The target is a phage tail protein, or possibly one domain of it. The site runs along a helix near its N-terminus and extends onto an arginine-rich loop near its C-terminus.

Target sequence: MALTEQERAVLLARLDEAREALHQMELGRAEISLSYNGESVTYAAANIGALRQYVRDLEAKLGLRRFARARSRGVIFG

The binder is a nanobody, which starts as: QVQLVESGGGLVQAGGSLRLSCAASGYIFRIKVMGWFRQAPGKEREGVAAMFSRNGEELYADSVKGRFTISRDKGKNTVYLQMDSLKPEDTATYYCAAFYITSSGKADGQWGQGTQVTVSS

Residues are numbered sequentially along each chain, not by an antibody scheme. Every structure and outcome here is a computed prediction, not a measurement.

## Round 1: A107P

A107, in the binder's CDR3, rests against target A9 and V10. What does a proline do here?

A107P scores above the starting design and becomes the current lead. Proline keeps both contacts and reaches target A13, so its ring probably covers more of this nonpolar patch while stiffening the loop.

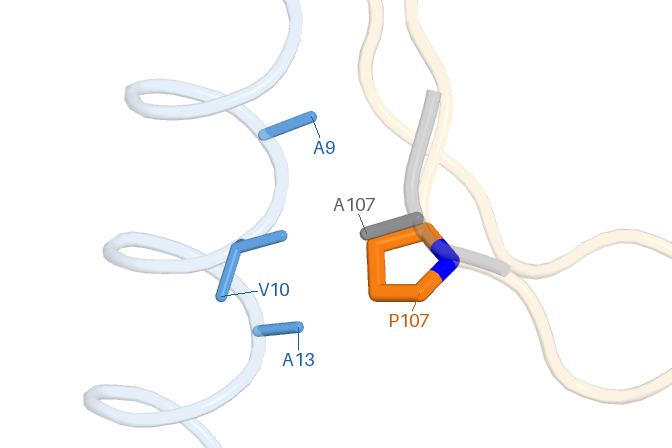
A107P, with the old side chain in gray, the new one in orange, and target A9, V10 and A13 in blue. Each close-up shows one of several predicted models, with close polar atoms joined by dashes; a bond that most other predictions lack is treated as absent in the text.

## Round 2: L59V+P107V

Binder L59, in CDR2, lies along target L64, R65 and R66, while P107 covers target A9, V10 and A13. Can valines do both jobs?

The pair scores far below the current lead, and no reliable binding arrangement emerges. Valine may lack leucine's reach or proline's rigidity, but the two effects cannot be separated.

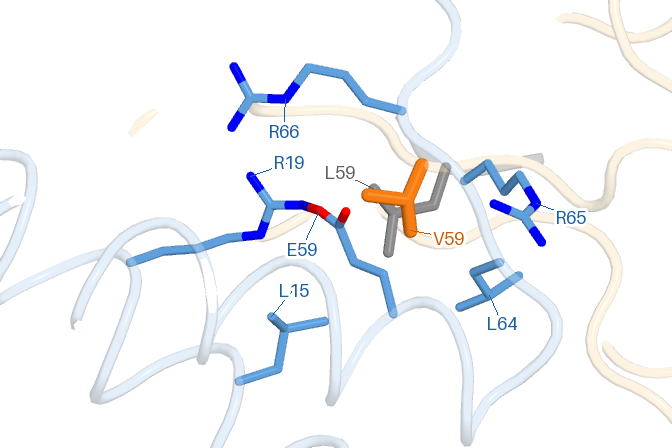
L59V beside target L64, R65 and R66.

## Round 3: R54T+F99L

In CDR2, R54 forms salt bridges with target D16 and E20; in CDR3, F99 presses against target R8, A9 and L12. What happens when both shrink?

The result scores far below the current lead. T54 meets target E20 and H23 without salt bridges, and L99 touches target L12 and A13. Binder K32 pairs with target D16, but P107 leaves target A9 and V10, suggesting that the nanobody shifts along the helix.

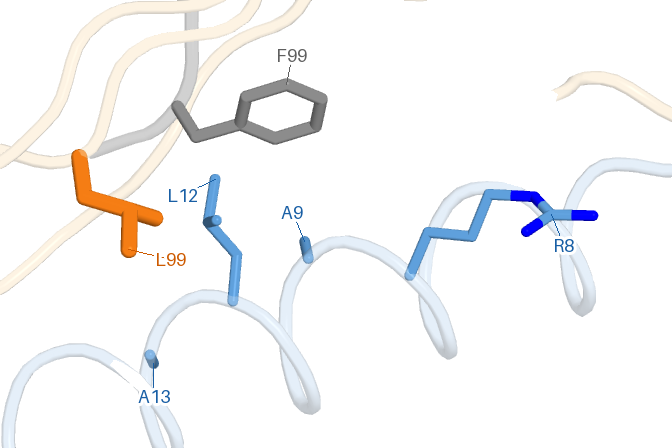
F99L with target R8, A9, L12 and A13.

## Round 4: V33L

V33, in CDR1, sits against target L12. How does a leucine, one carbon larger, fare?

It scores far below the current lead, and the binder can no longer be placed with confidence. The space beside target L12 may be too tight for it.

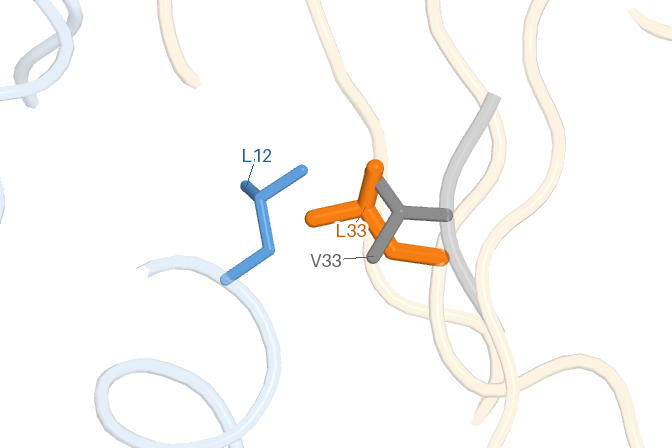
V33L next to target L12.

## Round 5: F52L+G109K

F52, in CDR2, covers target L15 and D16, while G109, in CDR3, only grazes target A9. What comes of trading the ring for leucine and the glycine for lysine?

This variant scores far below the current lead and yields no dependable complex. Lost aromatic packing, crowding by lysine, or both could be responsible.

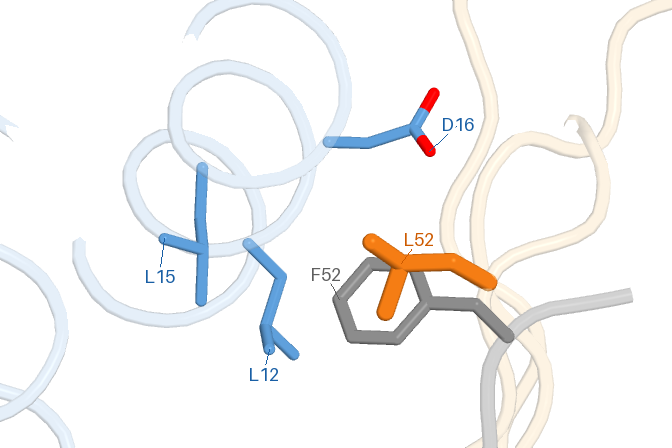
F52L near target L12, L15 and D16.

## Round 6: V33M

Methionine is unbranched and flexible. Can it take over binder V33's contact with target L12?

V33M scores far below the current lead, with its placement uncertain. Two longer hydrophobic residues now fare alike, which points toward a size limit.

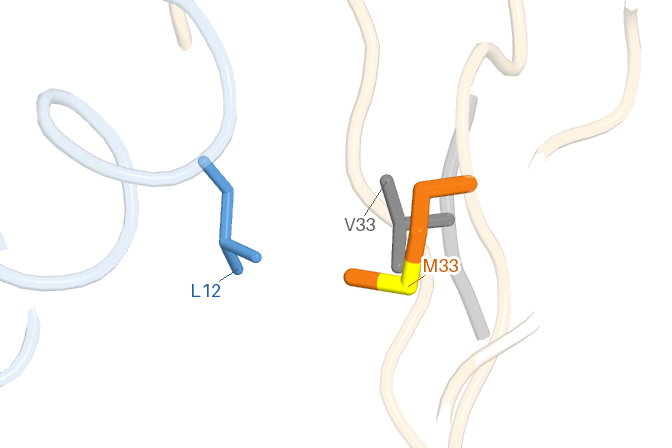
V33M beside target L12.

## Round 7: L59Y+D108Y

Binder L59 contacts target L64, R65 and R66, and D108, in CDR3, just brushes target A9. What do two tyrosines bring?

They score about level with the current lead and are not kept. Y59 adds target L15 and E59 to the old contacts, while Y108 stays peripheral. Binder E58 gains a backbone hydrogen bond to target F67 as binder K65 loses touch with it, so gains and losses may cancel.

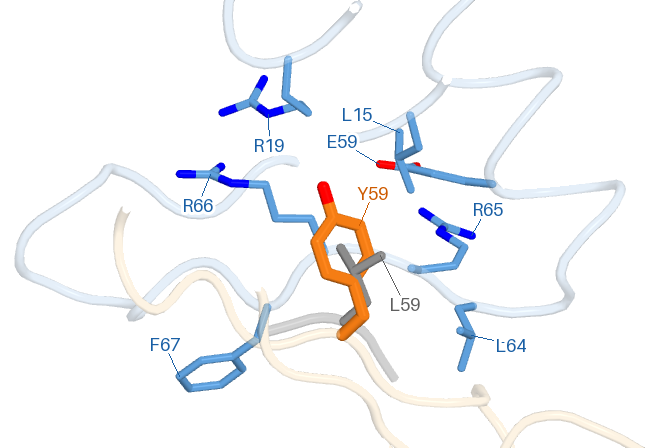
L59Y among target L15, E59, L64, R65 and R66.

## Round 8: F29S+E57D

F29, in CDR1, has no steady partner, whereas E57, in CDR2, forms salt bridges with target R19 and R66. Does shortening both matter?

The pair scores about the same as the current lead, which stays. S29 remains unengaged and D57 holds both bridges, so either acid seems able to serve these arginines.

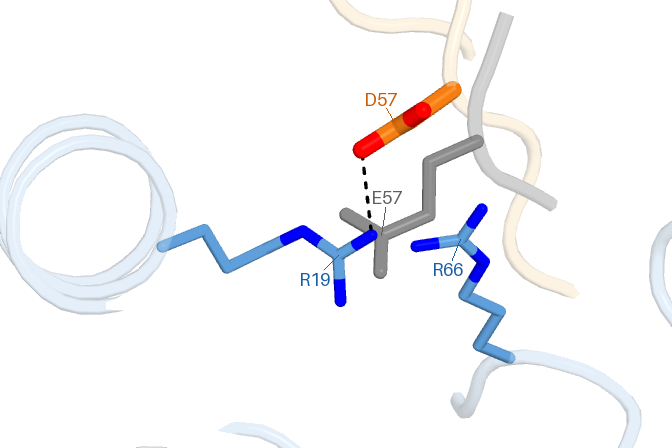
E57D with target R19 and R66.

## Round 9: A50L+F99Y

A50, in CDR2, hardly reaches target L64, and binder F99 lies on target R8, A9 and L12. How does enlarging both play out?

The design scores below the current lead. L50 contacts target L12 and L64, and Y99 adds a hydrogen bond to target E5. However, binder V33 loses target L12 and binder W111 loses target R8, as though the added bulk displaces existing packing.

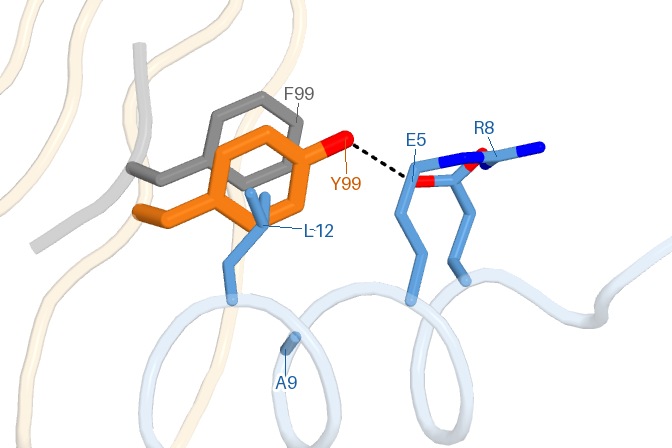
F99Y near target E5, R8, A9 and L12.

## Round 10: A50S+P107R

Binder A50 skims target L64, and P107 sits over target A9, V10 and A13. What if both become polar?

Together they score far below the current lead, with no trustworthy placement. A long, charged arginine seems ill suited to that nonpolar patch, though serine may contribute.

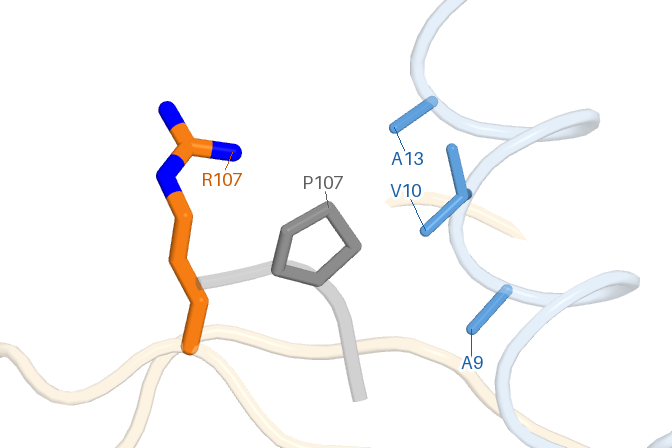
P107R, laid onto the earlier design's pose, with target A9, V10 and A13.

## Round 11: E57D+G109S

Binder E57 bridges target R19 and R66, and G109 lies at the fringe of target A9. How does aspartate fare with serine as its companion?

This pair scores above the current lead, and both changes carry forward. D57 lies against target R19 and keeps that salt bridge but loses target R66, while S109 grazes target E5 and A9. These contacts do not explain the gain, and neither change is tested alone.

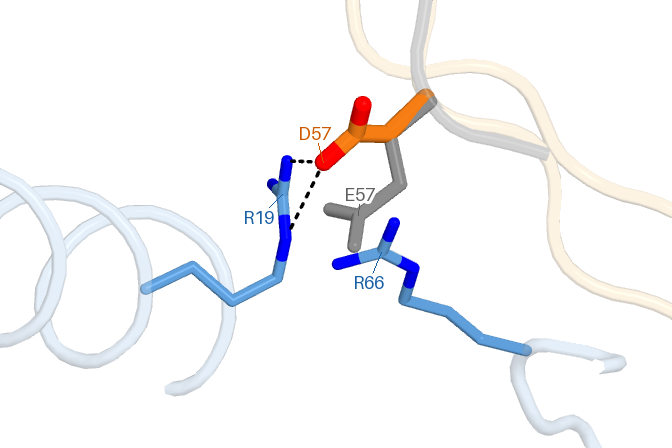
E57D beside target R19 and R66.

## Round 12: F52Y+D57T

Binder F52 now touches target L15, D16 and R19, and D57 pairs with that same arginine. What follows from adding a hydroxyl to the ring and swapping the acid for threonine?

The variant scores far below the current lead and gives no convincing complex. Burying the hydroxyl or losing the charge pair could each be costly.

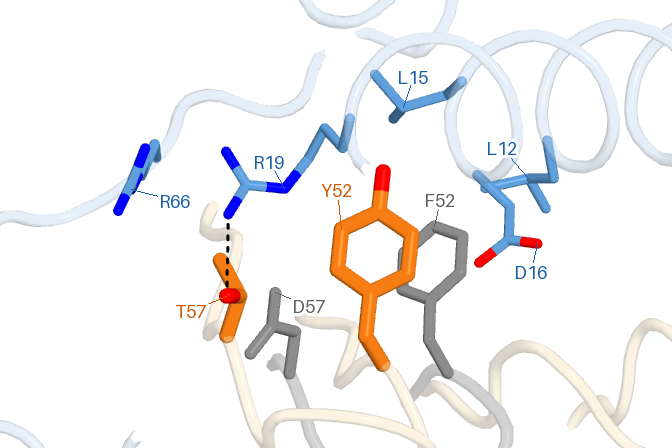
F52Y+D57T with target L15, D16, R19 and R66.

## Round 13: D108S

Binder D108 makes only glancing contact with target Q6 and A9. Does its charge count?

D108S scores about even with the current lead and is set aside. Serine merely brushes target A9, consistent with a position that contributes little.

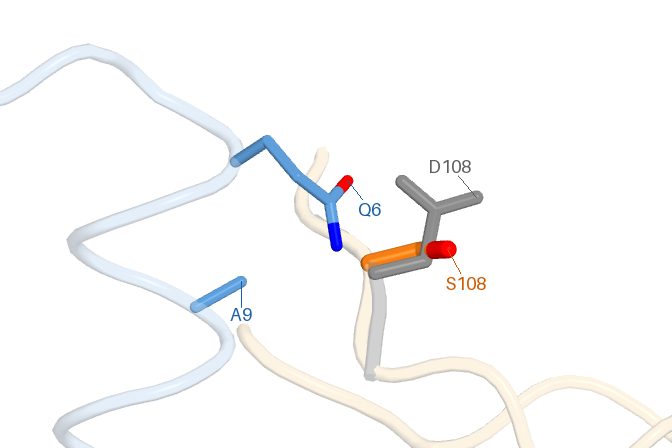
D108S near target Q6 and A9.

## Round 14: I101R

I101, in CDR3, scarcely meets target A13. What does a long, positive side chain do there?

It scores on a par with the current lead and is not adopted. R101 forms a salt bridge with target E17, but the cost of shedding water and ordering the side chain may offset it.

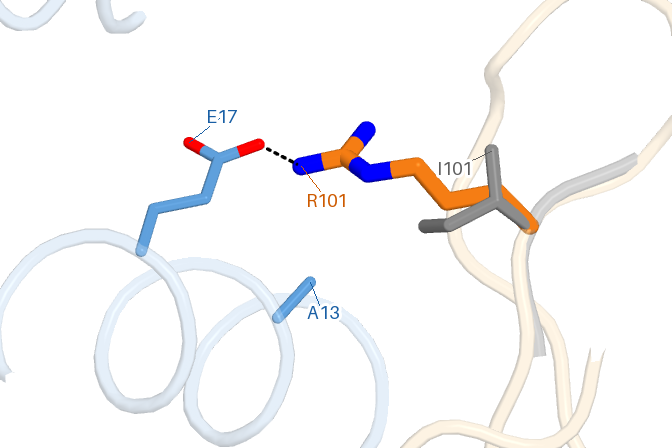
I101R with target A13 and E17.

## Round 15: P107F

Binder P107 covers target A9, V10 and A13, and its backbone now hydrogen-bonds to target Q6. How does an aromatic ring compare?

Phenylalanine scores far below the current lead. Of those partners it retains only A13, although binder D57 regains its bridge to target R66. The ring is probably too bulky to sit close to the helix.

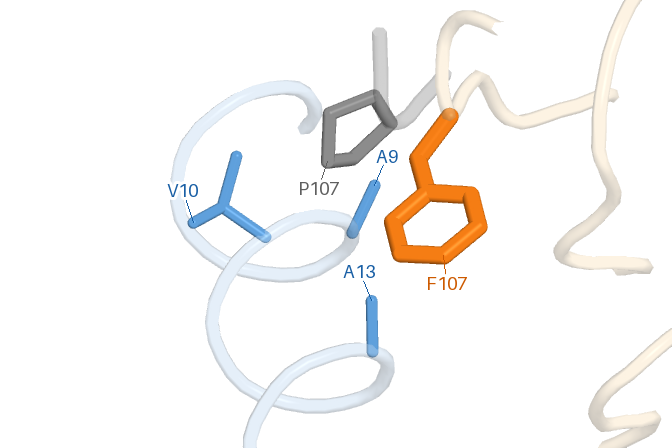
P107F beside target A9, V10 and A13.

## Round 16: R54S

Binder R54 pairs with target D16 and E20. What happens when a small, neutral serine replaces it?

R54S scores roughly level with the current lead, so arginine stays. Serine hydrogen-bonds to target E20, binder D57 regains target R66, and binder V33 loses target L12. The new polar contacts may compensate, suggesting that lost salt bridges alone need not explain round 3.

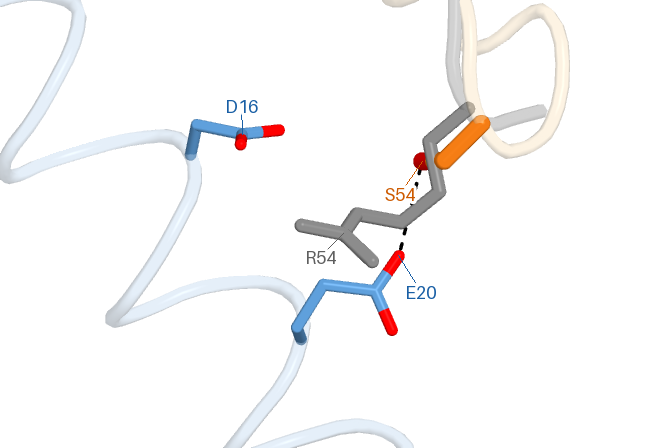
R54S with target D16 and E20.

## Round 17: V33F+P107L

Binder V33 touches target L12, while P107 engages target Q6, A9, V10 and A13. How do larger hydrophobic residues fare at both?

They score far below the current lead, leaving the binding arrangement unresolved. Crowding would fit earlier rounds at each position, though neither change can be singled out.

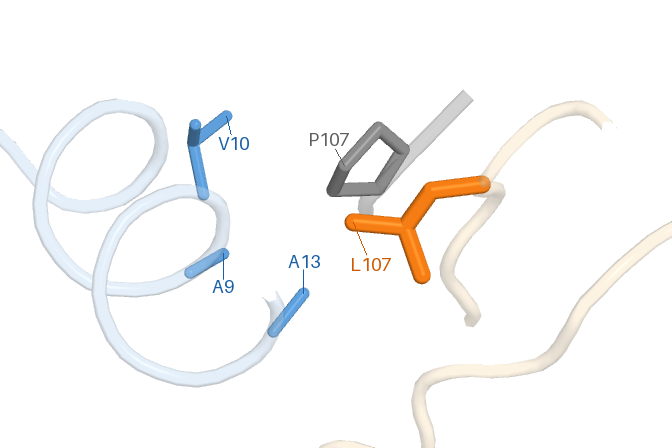
P107L near target A9, V10 and A13.

## Round 18: F52P

Binder F52 spans target L15, D16 and R19. What does proline do in its place?

F52P scores below the current lead. Proline only skims target D16, binder V33 loses target L12, and binder R54 loses its bridge to target D16. The aromatic ring probably supplies packing and helps position its neighbors.

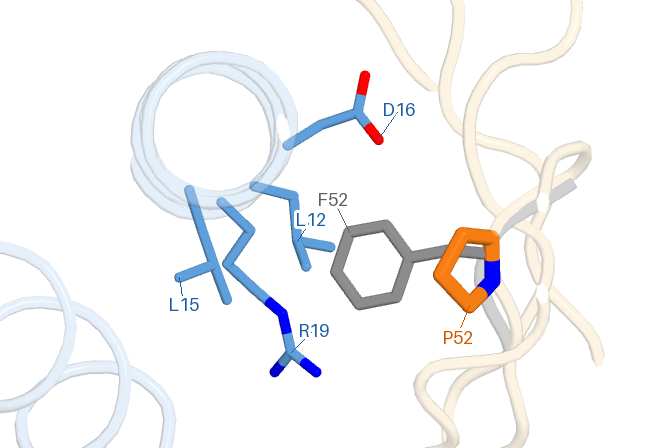
F52P among target L12, L15, D16 and R19.

## Round 19: P107I

Binder P107 hydrogen-bonds to target Q6 and rests on target A9, V10 and A13. Can isoleucine stand in?

It scores below the current lead despite keeping all those contacts. The contacts therefore offer no explanation; proline's backbone constraint may be what is missing.

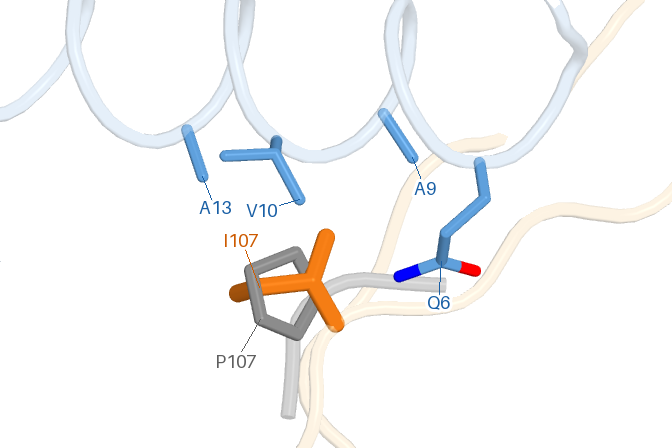
P107I with target Q6, A9, V10 and A13.

## What this target wants

The best design comes from round 11, carries E57D+P107 from the two accepted rounds together with G109S, and scores far above the start, with a moderately confident predicted interface. Its full set of changes is E57D+A107P+G109S.

Its sequence is: QVQLVESGGGLVQAGGSLRLSCAASGYIFRIKVMGWFRQAPGKEREGVAAMFSRNGDELYADSVKGRFTISRDKGKNTVYLQMDSLKPEDTATYYCAAFYITSSGKPDSQWGQGTQVTVSS

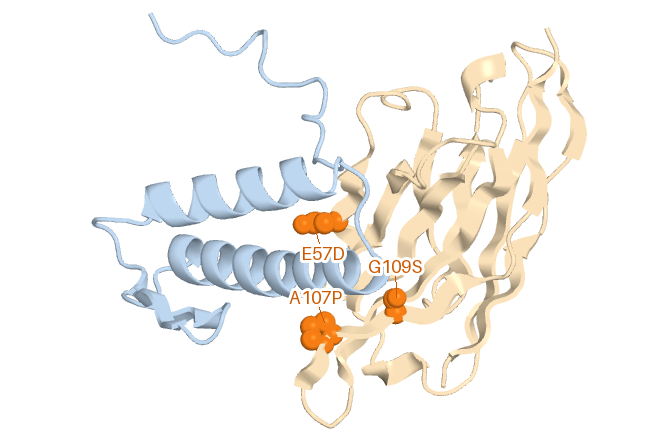
The whole complex, with the target in pale blue, the binder in pale orange and the changed side chains as orange spheres.

Along the target helix, the predictions favor closely fitted nonpolar side chains: binder P107 on target A9, V10 and A13, a small V33 on target L12, and phenylalanines at binder positions 52 and 99, although 99 is never changed alone. Around these, they favor an acid at binder 57 facing target R19, and leucine or perhaps tyrosine at binder 59 against the target loop. Framework residues F37, E44 and W111 meet the target's N-terminal end, and Y60, D62 and K65 meet the loop, but none is varied.

Binder positions 54, 101 and 108 appear more forgiving, and an extra salt bridge does not guarantee better predicted binding. The predictions favor avoiding bulk at binder 33, keeping the ring at 52, and leaving the proline at 107 in place.